# A helical minibinder on a bacterial regulatory protein

The target is a regulatory protein from Gammaproteobacteria, and the sequence shown may be one domain of it.

Target sequence: MKSRTSEKAPCTQNLTLLRAQVAINDGNPDEAERLAKLALEELPPGWFYSRIVATSVLGEVLHCKGELTRSLALMQQTEQMARQHDVWHYALWSLIQQSEILFAQGFLQTAWETQEKAFQLINEQHLEQLPMHEFLVRIRAQLLWAWARLDEAEASGA

Starting binder, a 94-residue minibinder: MSIKELIEKQLKLMDDFIKNMAKLFKVDDDDDKAKKLIKKLEKLIKKIEKVYEKIVKEVEKGDDDDEDEVDAFSEEFDYNFQPQVRLLLFLINR

Structure prediction before any mutation:
């Protein structure tokens, strides 16, 4: 029997992360941050899926709070962990989030290159059927639209 | 209620969520059907949260007997369900 009350059970942390994701959507980013950090601190070392999820959620929280440099670093960390463990859907989510953060920072060329990595991953790992693919196409179009505005003083193609 | 029964209930709720997400993608995102499906999905998240709270409570009481089943459930939740929740919450903000 365990003599400690250290509850690193994956179920507890999975519930905490679900609640953190809901808190982001409910407009409670401070609560979401608290929950994501708690889950990440308590996760057992062998539960890499849950750790990938926790790091991704914390990065999303920081993005919502406008802490873009910190968010980007966490999304890059999430991508690295996801690739290391062949968790391709989270690697794809991480690249998509990085592109969104880079776009928000005004780094349009870097956002474009990050989207290229995401499209390459979809092709290499056969992820075309994931809903994230449709979202990536949307943000690619948004980037092209933004560049068209910057290149011309008037709307082109009218 | 046993941890095994709670996991079975939870897997059913998760499957229902995934099926309704699939229906949401087939609705062209502009009518009352989409709004009804989103509301149903939000209610399912709340039910899943409540059942998960009970699972956590039973895991904290339990010993080794159900460890493999809990581990398998936790992986199923992470791999197949969590991405669907993220997608729903994103679609709500479109």
């Amino acid at each position: 029997m365990k003599s400690r009350t250290s509850e690193k059970a994956p179920c507890t942390q999975n519930l905490t992360l679900l609640r953190a994701q809901v808190a982001i959507n409910d407009g409670n980013p401070d609560e979401a941050e608290r929950l994501a950090k708690l889950a990440l601190e308590e996760l057992p070392p062998g539960w890499f899926y849950s750790r990938i999820v926790a790091t991704s959620v914390l990065g999303e929280v920081l993005h919502c709070k406008g802490e873009l440099t910190r968010s980007l670093a966490l999304m890059q960390q999430t991508e690295q962990m996801a690739r290391q463990h062949d968790v391709w859907h989270y690697a794809l989510w991480s690249l998509i989030q990085q592109s969104e953060i880079l776009f928000a920072q005004g780094f349009l060329q870097t956002a474009w290159e990050t989207q290229e990595k995401a499209f390459q991953l979809i092709n290499e790992q056969h992820l075309e059927q994931l809903p994230m693919h449709e979202f990536l196409v949307r943000i690619r179009a948004q980037l092209l639209w933004a560049w068209a505005r910057l290149d011309e003083a008037e709307a082109s193609g009218a | 209620m046993s941890i095994k029964e709670l996991i079975e209930k939870q897997l059913k709720l998760m499957d229902d969520f995934i099926k309704n997400m699939a229906k949401l993608f087939k609705v062209d995102d502009d009518d009352d059907k989409a709004k009804k499906l989103i509301k149903k999905l939000e209610k399912l998240i709340k039910k899943i949260e409540k059942v998960y709270e009970k699972i956590v409570k039973e895991v904290e009481k339990g010993d080794d007997d159900d460890e493999d089943e809990v581990d398998a459930f936790s992986e199923e939740f992470d791999y197949n369900f969590q991405p669907q929740v993220r997608l729903l919450l994103f679609l709500i903000n479109r």

All structures and binding outcomes described here were computed from predicted interfaces; none has been measured.

## Tyr79 and its neighbors on helix 3

The first candidate carried three substitutions in the starting binder, which served as the parent sequence: I55V and E60F on helix 2, and Y79F on helix 3. Together they were computed to be unfavorable. Binder Tyr79 had lain against target His89; Phe79 kept that contact and also reached target Tyr49. Val55 lost the slight touch Ile55 had made on target Cys11, while residue 60 only grazed target Thr12 before and after. These small changes do not clearly explain the result. The parent sequence stayed as it was.

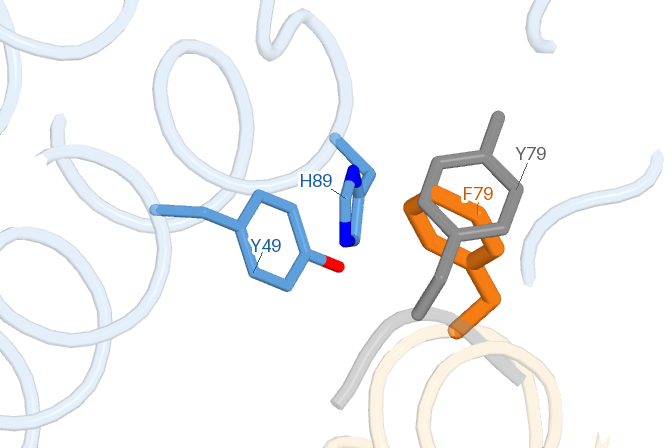
Close-up of Y79F near target Tyr49 and His89, with the old side chain in gray, the new one in orange and the target's residues in blue. In every panel, a dashed line is a polar contact in that particular model; the description keeps to bonds found in a majority of the models.

The second candidate combined F77N and Y79L, both on helix 3. It too was computed to be unfavorable against the same parent. Phe77 had packed against target Asn14 and Leu18, and Asn77 held no steady contact. Leu79 rested on target Tyr49 but no longer met His89. Nearby, binder Tyr52 lost its hydrogen bond to target Asn14. A likely reason is the loss of aromatic surface, since Asn is small and polar and Leu has no ring to set against His89. The pair was not separated, so neither substitution can be blamed alone, and the parent was retained.

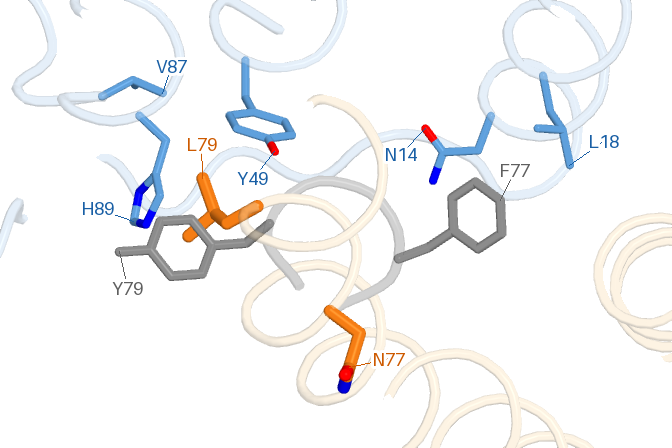
Close-up of F77N and Y79L, with target Asn14, Leu18, Tyr49, Val87 and His89 drawn.

## Helix 2 against Cys11, Leu15 and Arg19

The third candidate placed E53W and I55L on helix 2 and V70E on helix 3. The set was computed to be strongly unfavorable. In the parent sequence, Glu53 formed a salt bridge with target Arg19, Ile55 lightly touched target Cys11, and Val70 packed against Cys11. No reliable placement was predicted for the altered binder, so the new side chains' contacts cannot be described. Trp53 has no charge with which to pair with Arg19, and Glu70 puts a charge where a small hydrophobic residue had been; either may have contributed. The parent sequence was unchanged.

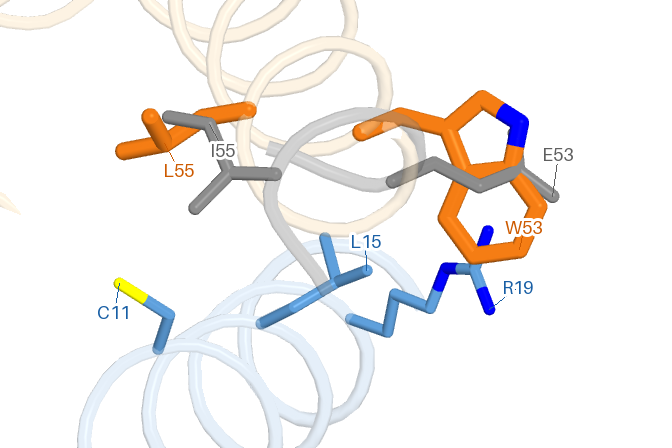
Close-up of E53W and I55L, with target Cys11, Leu15 and Arg19 drawn.

The fourth candidate joined Y52P on helix 2 with V70M on helix 3, and the outcome was again computed to be strongly unfavorable. Tyr52 had been a busy residue, packing against target Cys11, Asn14 and Leu15 and hydrogen bonding to Asn14. Here too the predicted placement was unreliable, leaving no new contacts to interpret. Proline is a poor fit within a helix and lacks tyrosine's ring and hydroxyl, which plausibly hurt, although V70M was present as well. The same parent went forward.

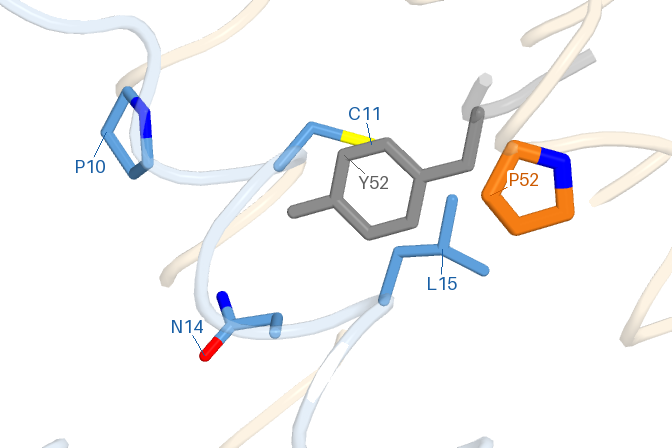
Close-up of Y52P, with target Pro10, Cys11, Asn14 and Leu15 drawn.

The fifth candidate brought together E53D on helix 2 with D71A and D78Q on helix 3. This combination was computed to be favorable, and it became the new parent sequence. Asp53 preserved the salt bridge with target Arg19, and residue 71 had no steady target contact in either form. The largest change was at position 78. Asp78 had only packed against target Tyr49, whereas Gln78 hydrogen bonded to Asn14 and Ser50, packed against Asn14, Tyr49 and Val53, and made a backbone hydrogen bond to Tyr90. A neutral amide probably suits this polar patch, though the three substitutions were not tested separately.

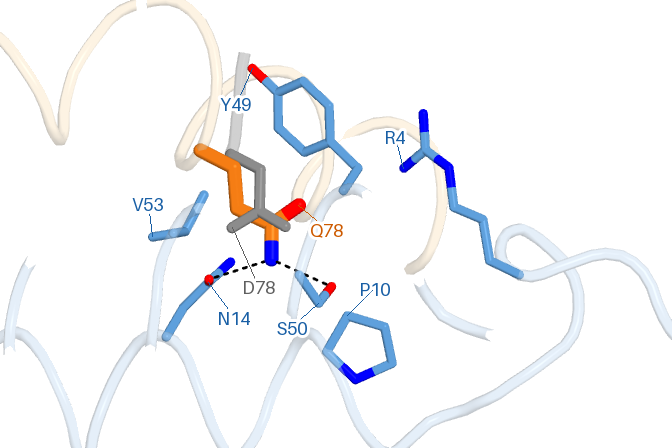
Close-up of D78Q, with target Arg4, Pro10, Asn14, Tyr49, Ser50 and Val53 drawn.

## Helix 3 from Gln21 to Glu100

The sixth candidate, built on that new parent, carried Y52S on helix 2 with Q82S and F90R on helix 3. It was computed to be strongly unfavorable. Ser52 kept only its packing against target Leu15, losing the contacts of Tyr52 with Cys11 and Asn14. Ser82 still hydrogen bonded to target Gln21 and added Tyr90, but gave up Val53. Arg90, by contrast, gained a salt bridge with target Glu100 and hydrogen bonds to His63 and Gln97, in place of Phe90's packing against Phe135. The small Ser52 could account for much of the loss, but the combination does not prove it. The parent was kept.

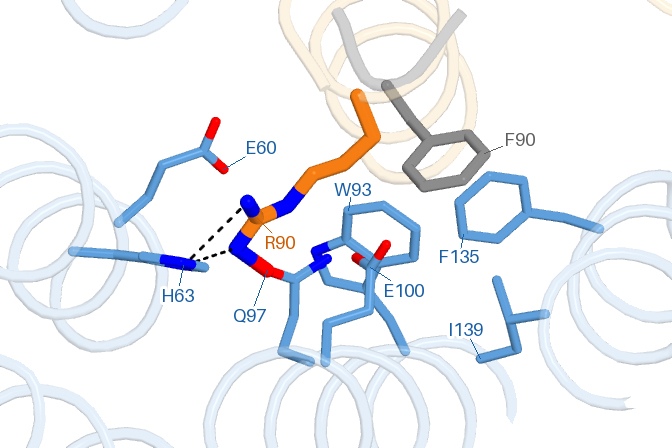
Close-up of F90R, with target Glu60, His63, Trp93, Gln97, Glu100, Phe135 and Ile139 drawn.

The seventh candidate had Q82K and Q84M, both on helix 3. The pair was computed to be strongly unfavorable. Gln82 had hydrogen bonded to target Gln21 and packed against Val53, while Gln84 had merely grazed Pro131. With no dependable placement predicted for the new binder, its contacts offer no explanation. One possibility is that a positive charge at position 82 fits poorly where a neutral amide had met Gln21 and Val53. The parent sequence remained in place.

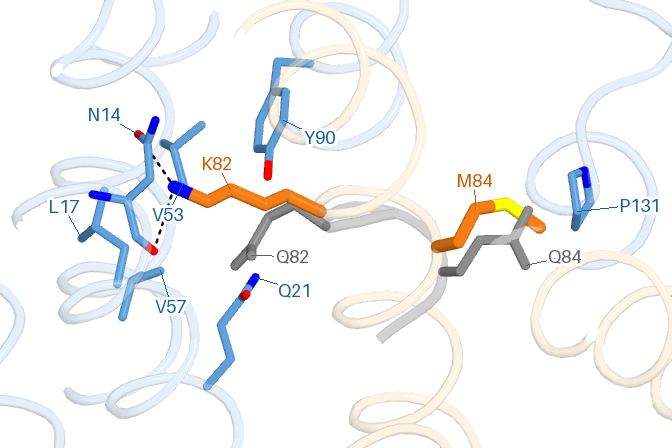
Close-up of Q82K and Q84M, with target Asn14, Leu17, Gln21, Val53, Val57, Tyr90 and Pro131 drawn.

## The polar patch at position 78, and the binder's ends

The eighth candidate paired V70W with Q78V on helix 3, a change computed to be strongly unfavorable. Trp70 still packed against target Cys11, as Val70 had. Val78, however, lost the hydrogen bonds of Gln78 to Asn14 and Ser50 and its backbone hydrogen bond to Tyr90, leaving only slight contact with Asn14 and Tyr90. Farther away, binder Phe25 on helix 1 lost its hold on target Arg138. Valine cannot form side-chain hydrogen bonds, which probably matters here, but the bulkier Trp70 may also have played a part. The candidate was set aside.

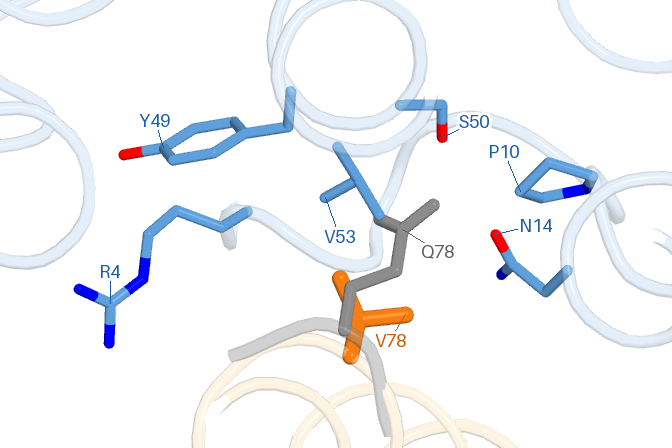
Close-up of Q78V, with target Arg4, Pro10, Asn14, Tyr49, Ser50 and Val53 drawn.

The ninth candidate combined V56S on helix 2, Q82A on helix 3 and R94K in the terminal loop. It was computed to be unfavorable. Ser56 only skimmed target Leu15, against which Val56 had packed, and Ala82 lost both the hydrogen bond to Gln21 and the packing against Val53. Lys94 did gain a salt bridge with target Glu100 and packing against Phe135. The shorter side chains at 56 and 82 may have cost more than Lys94 returned, although their shares are unknown. The parent sequence was not altered.

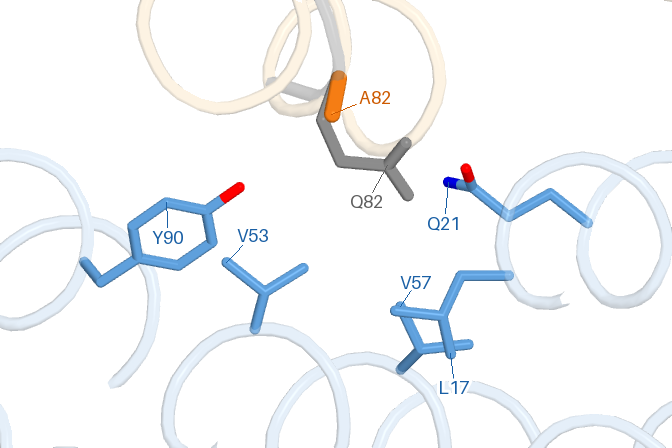
Close-up of Q82A, with target Leu17, Gln21, Val53, Val57 and Tyr90 drawn.

The tenth candidate carried Q78N and F81Y on helix 3, and was computed to be unfavorable. Asn78 retained the hydrogen bond to target Asn14, the packing against Tyr49 and Val53, and the backbone hydrogen bond to Tyr90, but lost Ser50. Tyr81 grazed target Leu18, where Phe81 had made no steady contact. Binder Tyr52 lost a hydrogen bond to the backbone of Cys11, and Ser74 lost its backbone hydrogen bond to Asn14. The shorter Asn78 may reach less of the patch, but the effect of F81Y was not isolated. The parent stood.

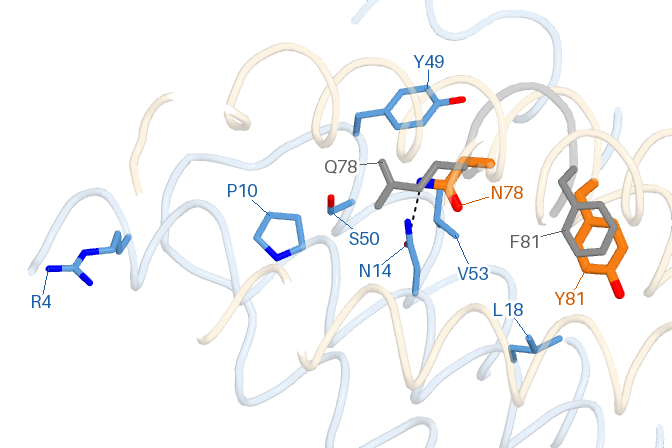
Close-up of Q78N and F81Y, with target Arg4, Pro10, Asn14, Leu18, Tyr49, Ser50 and Val53 drawn.

## Hydrophobic contacts along helices 2 and 3

In the eleventh candidate, E49M and V56Y on helix 2 accompanied L89S on helix 3. The three were computed to be strongly unfavorable. Met49 packed against target Leu18, Arg19 and Val22 but lacked the salt bridge Glu49 had made with Arg19. Tyr56 met Thr12 instead of Leu15, and Ser89 exchanged Leu89's packing against Gln21 and Asn25 for a hydrogen bond to Asn25. Losing a charge pair and a greasy side chain together offers a plausible reason. The parent sequence was carried on unchanged.

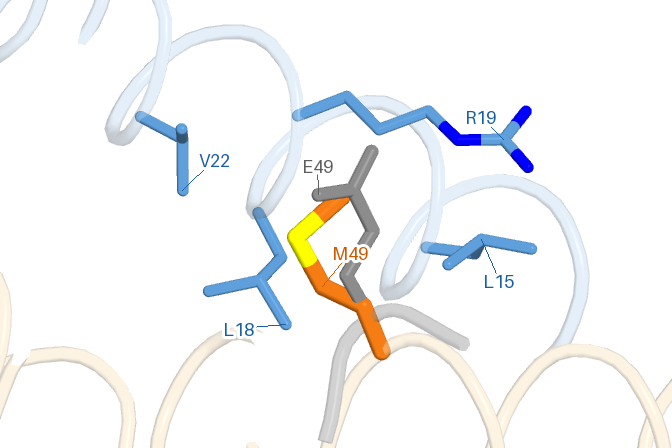
Close-up of E49M, with target Leu15, Leu18, Arg19 and Val22 drawn.

The twelfth candidate introduced S74I and L87V on helix 3, together computed to be strongly unfavorable. Ile74 kept its packing against target Cys11 but lost Pro10 and the backbone hydrogen bond to Asn14. Val87 still lay against Trp93 and Phe135, yet no longer met Pro131. The smaller Val87 probably filled this hydrophobic site less well; S74I could equally have contributed. Again the parent was retained.

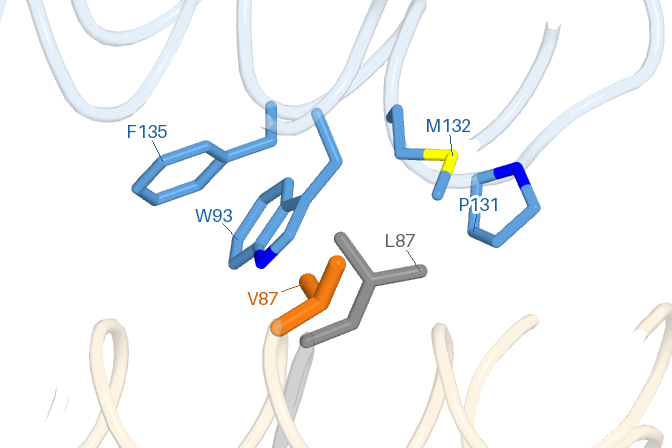
Close-up of L87V, with target Trp93, Pro131, Met132 and Phe135 drawn.

The thirteenth candidate joined V59S on helix 2 with L87F on helix 3. Its outcome was computed to be unfavorable. Phe87 kept all of Leu87's contacts, with Trp93, Pro131 and Phe135, and added Met132. Ser59 only brushed target Lys8, against which Val59 had packed, and binder Phe25 lost Glu134 and Arg138. More contact at position 87 thus did not bring a better result, perhaps because the larger ring disturbed its surroundings. The parent sequence was left alone.

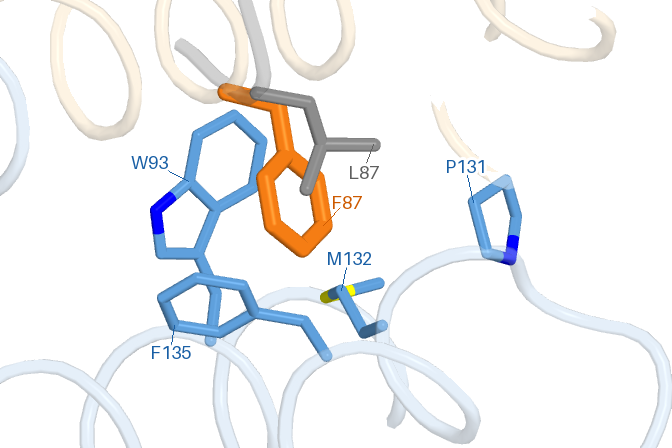
Close-up of L87F, with target Trp93, Pro131, Met132 and Phe135 drawn.

## Positions 78 and 90, then Ser74

The fourteenth candidate brought back Q78N, this time with F90K, both on helix 3. The pair was computed to be favorable and became the new parent sequence. Asn78 made the same contacts as in the tenth candidate, again without Ser50. Phe90 had packed only against target Phe135; Lys90 kept that contact, added Trp93 and Glu100, hydrogen bonded to Gln97 and formed a salt bridge with Glu100. The new charge pairing is a reasonable explanation, although F90K was not tried alone.

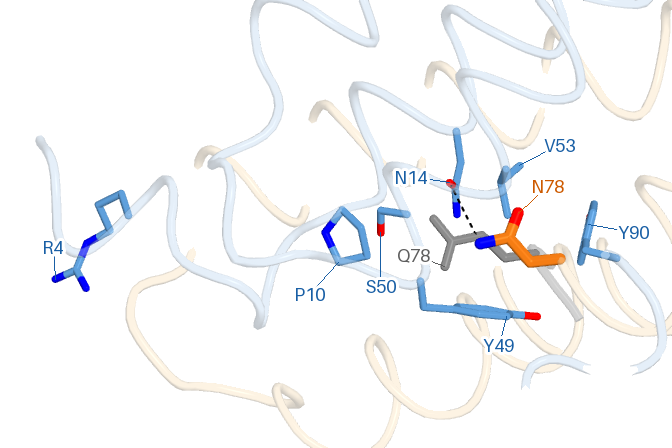
Close-up of Q78N, with target Arg4, Pro10, Asn14, Tyr49, Ser50, Val53 and Tyr90 drawn.

The fifteenth candidate, made from this latest parent, carried G62I in a loop and S74M on helix 3. It was computed to be strongly unfavorable. Met74 packed against target Asn14 and Leu18 rather than Pro10, and Ile62 only grazed Leu15. The whole binder shifted: Glu42 lost its hydrogen bond to Asn25, and Lys46 its salt bridge with Asp26. The bulk of Met74 may have been hard to accommodate, but G62I could also have caused the shift. The parent sequence was therefore kept.

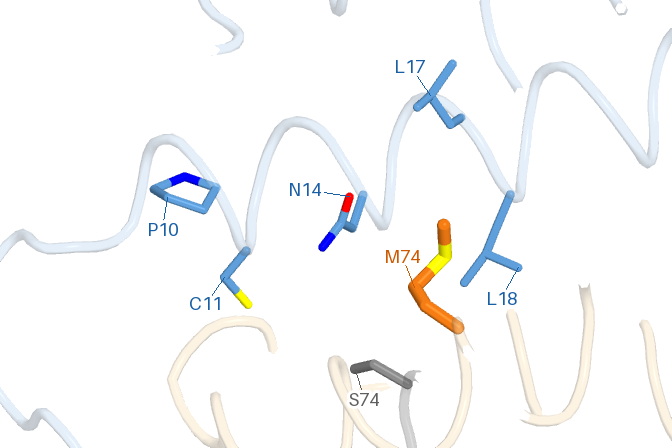
Close-up of S74M, with target Pro10, Cys11, Asn14, Leu17 and Leu18 drawn.

The best design overall was the fourteenth candidate, computed to be far more favorable than the starting binder.

Final binder: MSIKELIEKQLKLMDDFIKNMAKLFKVDDDDDKAKKLIKKLEKLIKKIEKVYDKIVKEVEKGDDDDEDEVAAFSEEFNYNFQPQVRLLLKLINR

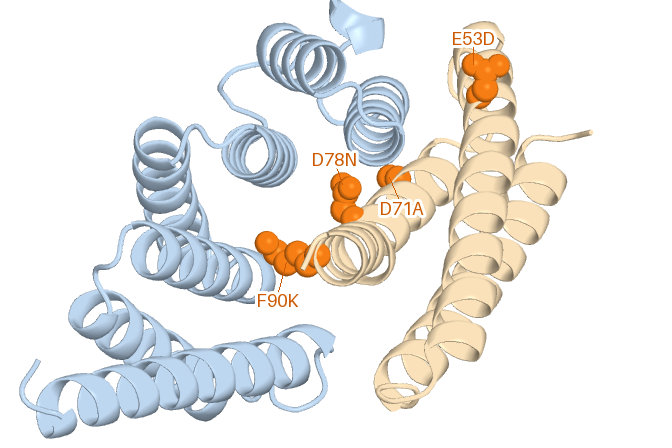
The whole final complex, with the target in pale blue, the binder in pale orange and the side chains that differ from the start as orange spheres.

## What this target wants from a binder

The predictions favor a helix 2 that sets acidic residues at 49 and 53 against target Arg19, with Tyr52 between them reaching Cys11, Asn14 and Leu15. Glu and Asp both served at 53. Every candidate that replaced Tyr52 or removed either acid fared much worse, always alongside other substitutions.

On helix 3, the predictions favor aromatic residues at 77 and 79, a neutral amide at 78 facing Asn14, and Gln82 near Gln21 and Val53. Asn78 appeared in one unfavorable and one favorable candidate, so its own effect remains open. Leu87 suits the hydrophobic site around Trp93, Pro131 and Phe135 better than the Val and Phe candidates did. At 90, a lysine that can pair with Glu100 is favored; the arginine candidate also made that pairing but failed to improve, in the company of two other substitutions.

The predictions advise against valine at 78, lysine, serine or alanine at 82, and large hydrophobic residues in place of Ser74. Because substitutions were tried in groups, these cautions are tendencies rather than isolated effects. Added contact alone was also a poor guide, as Phe87 showed.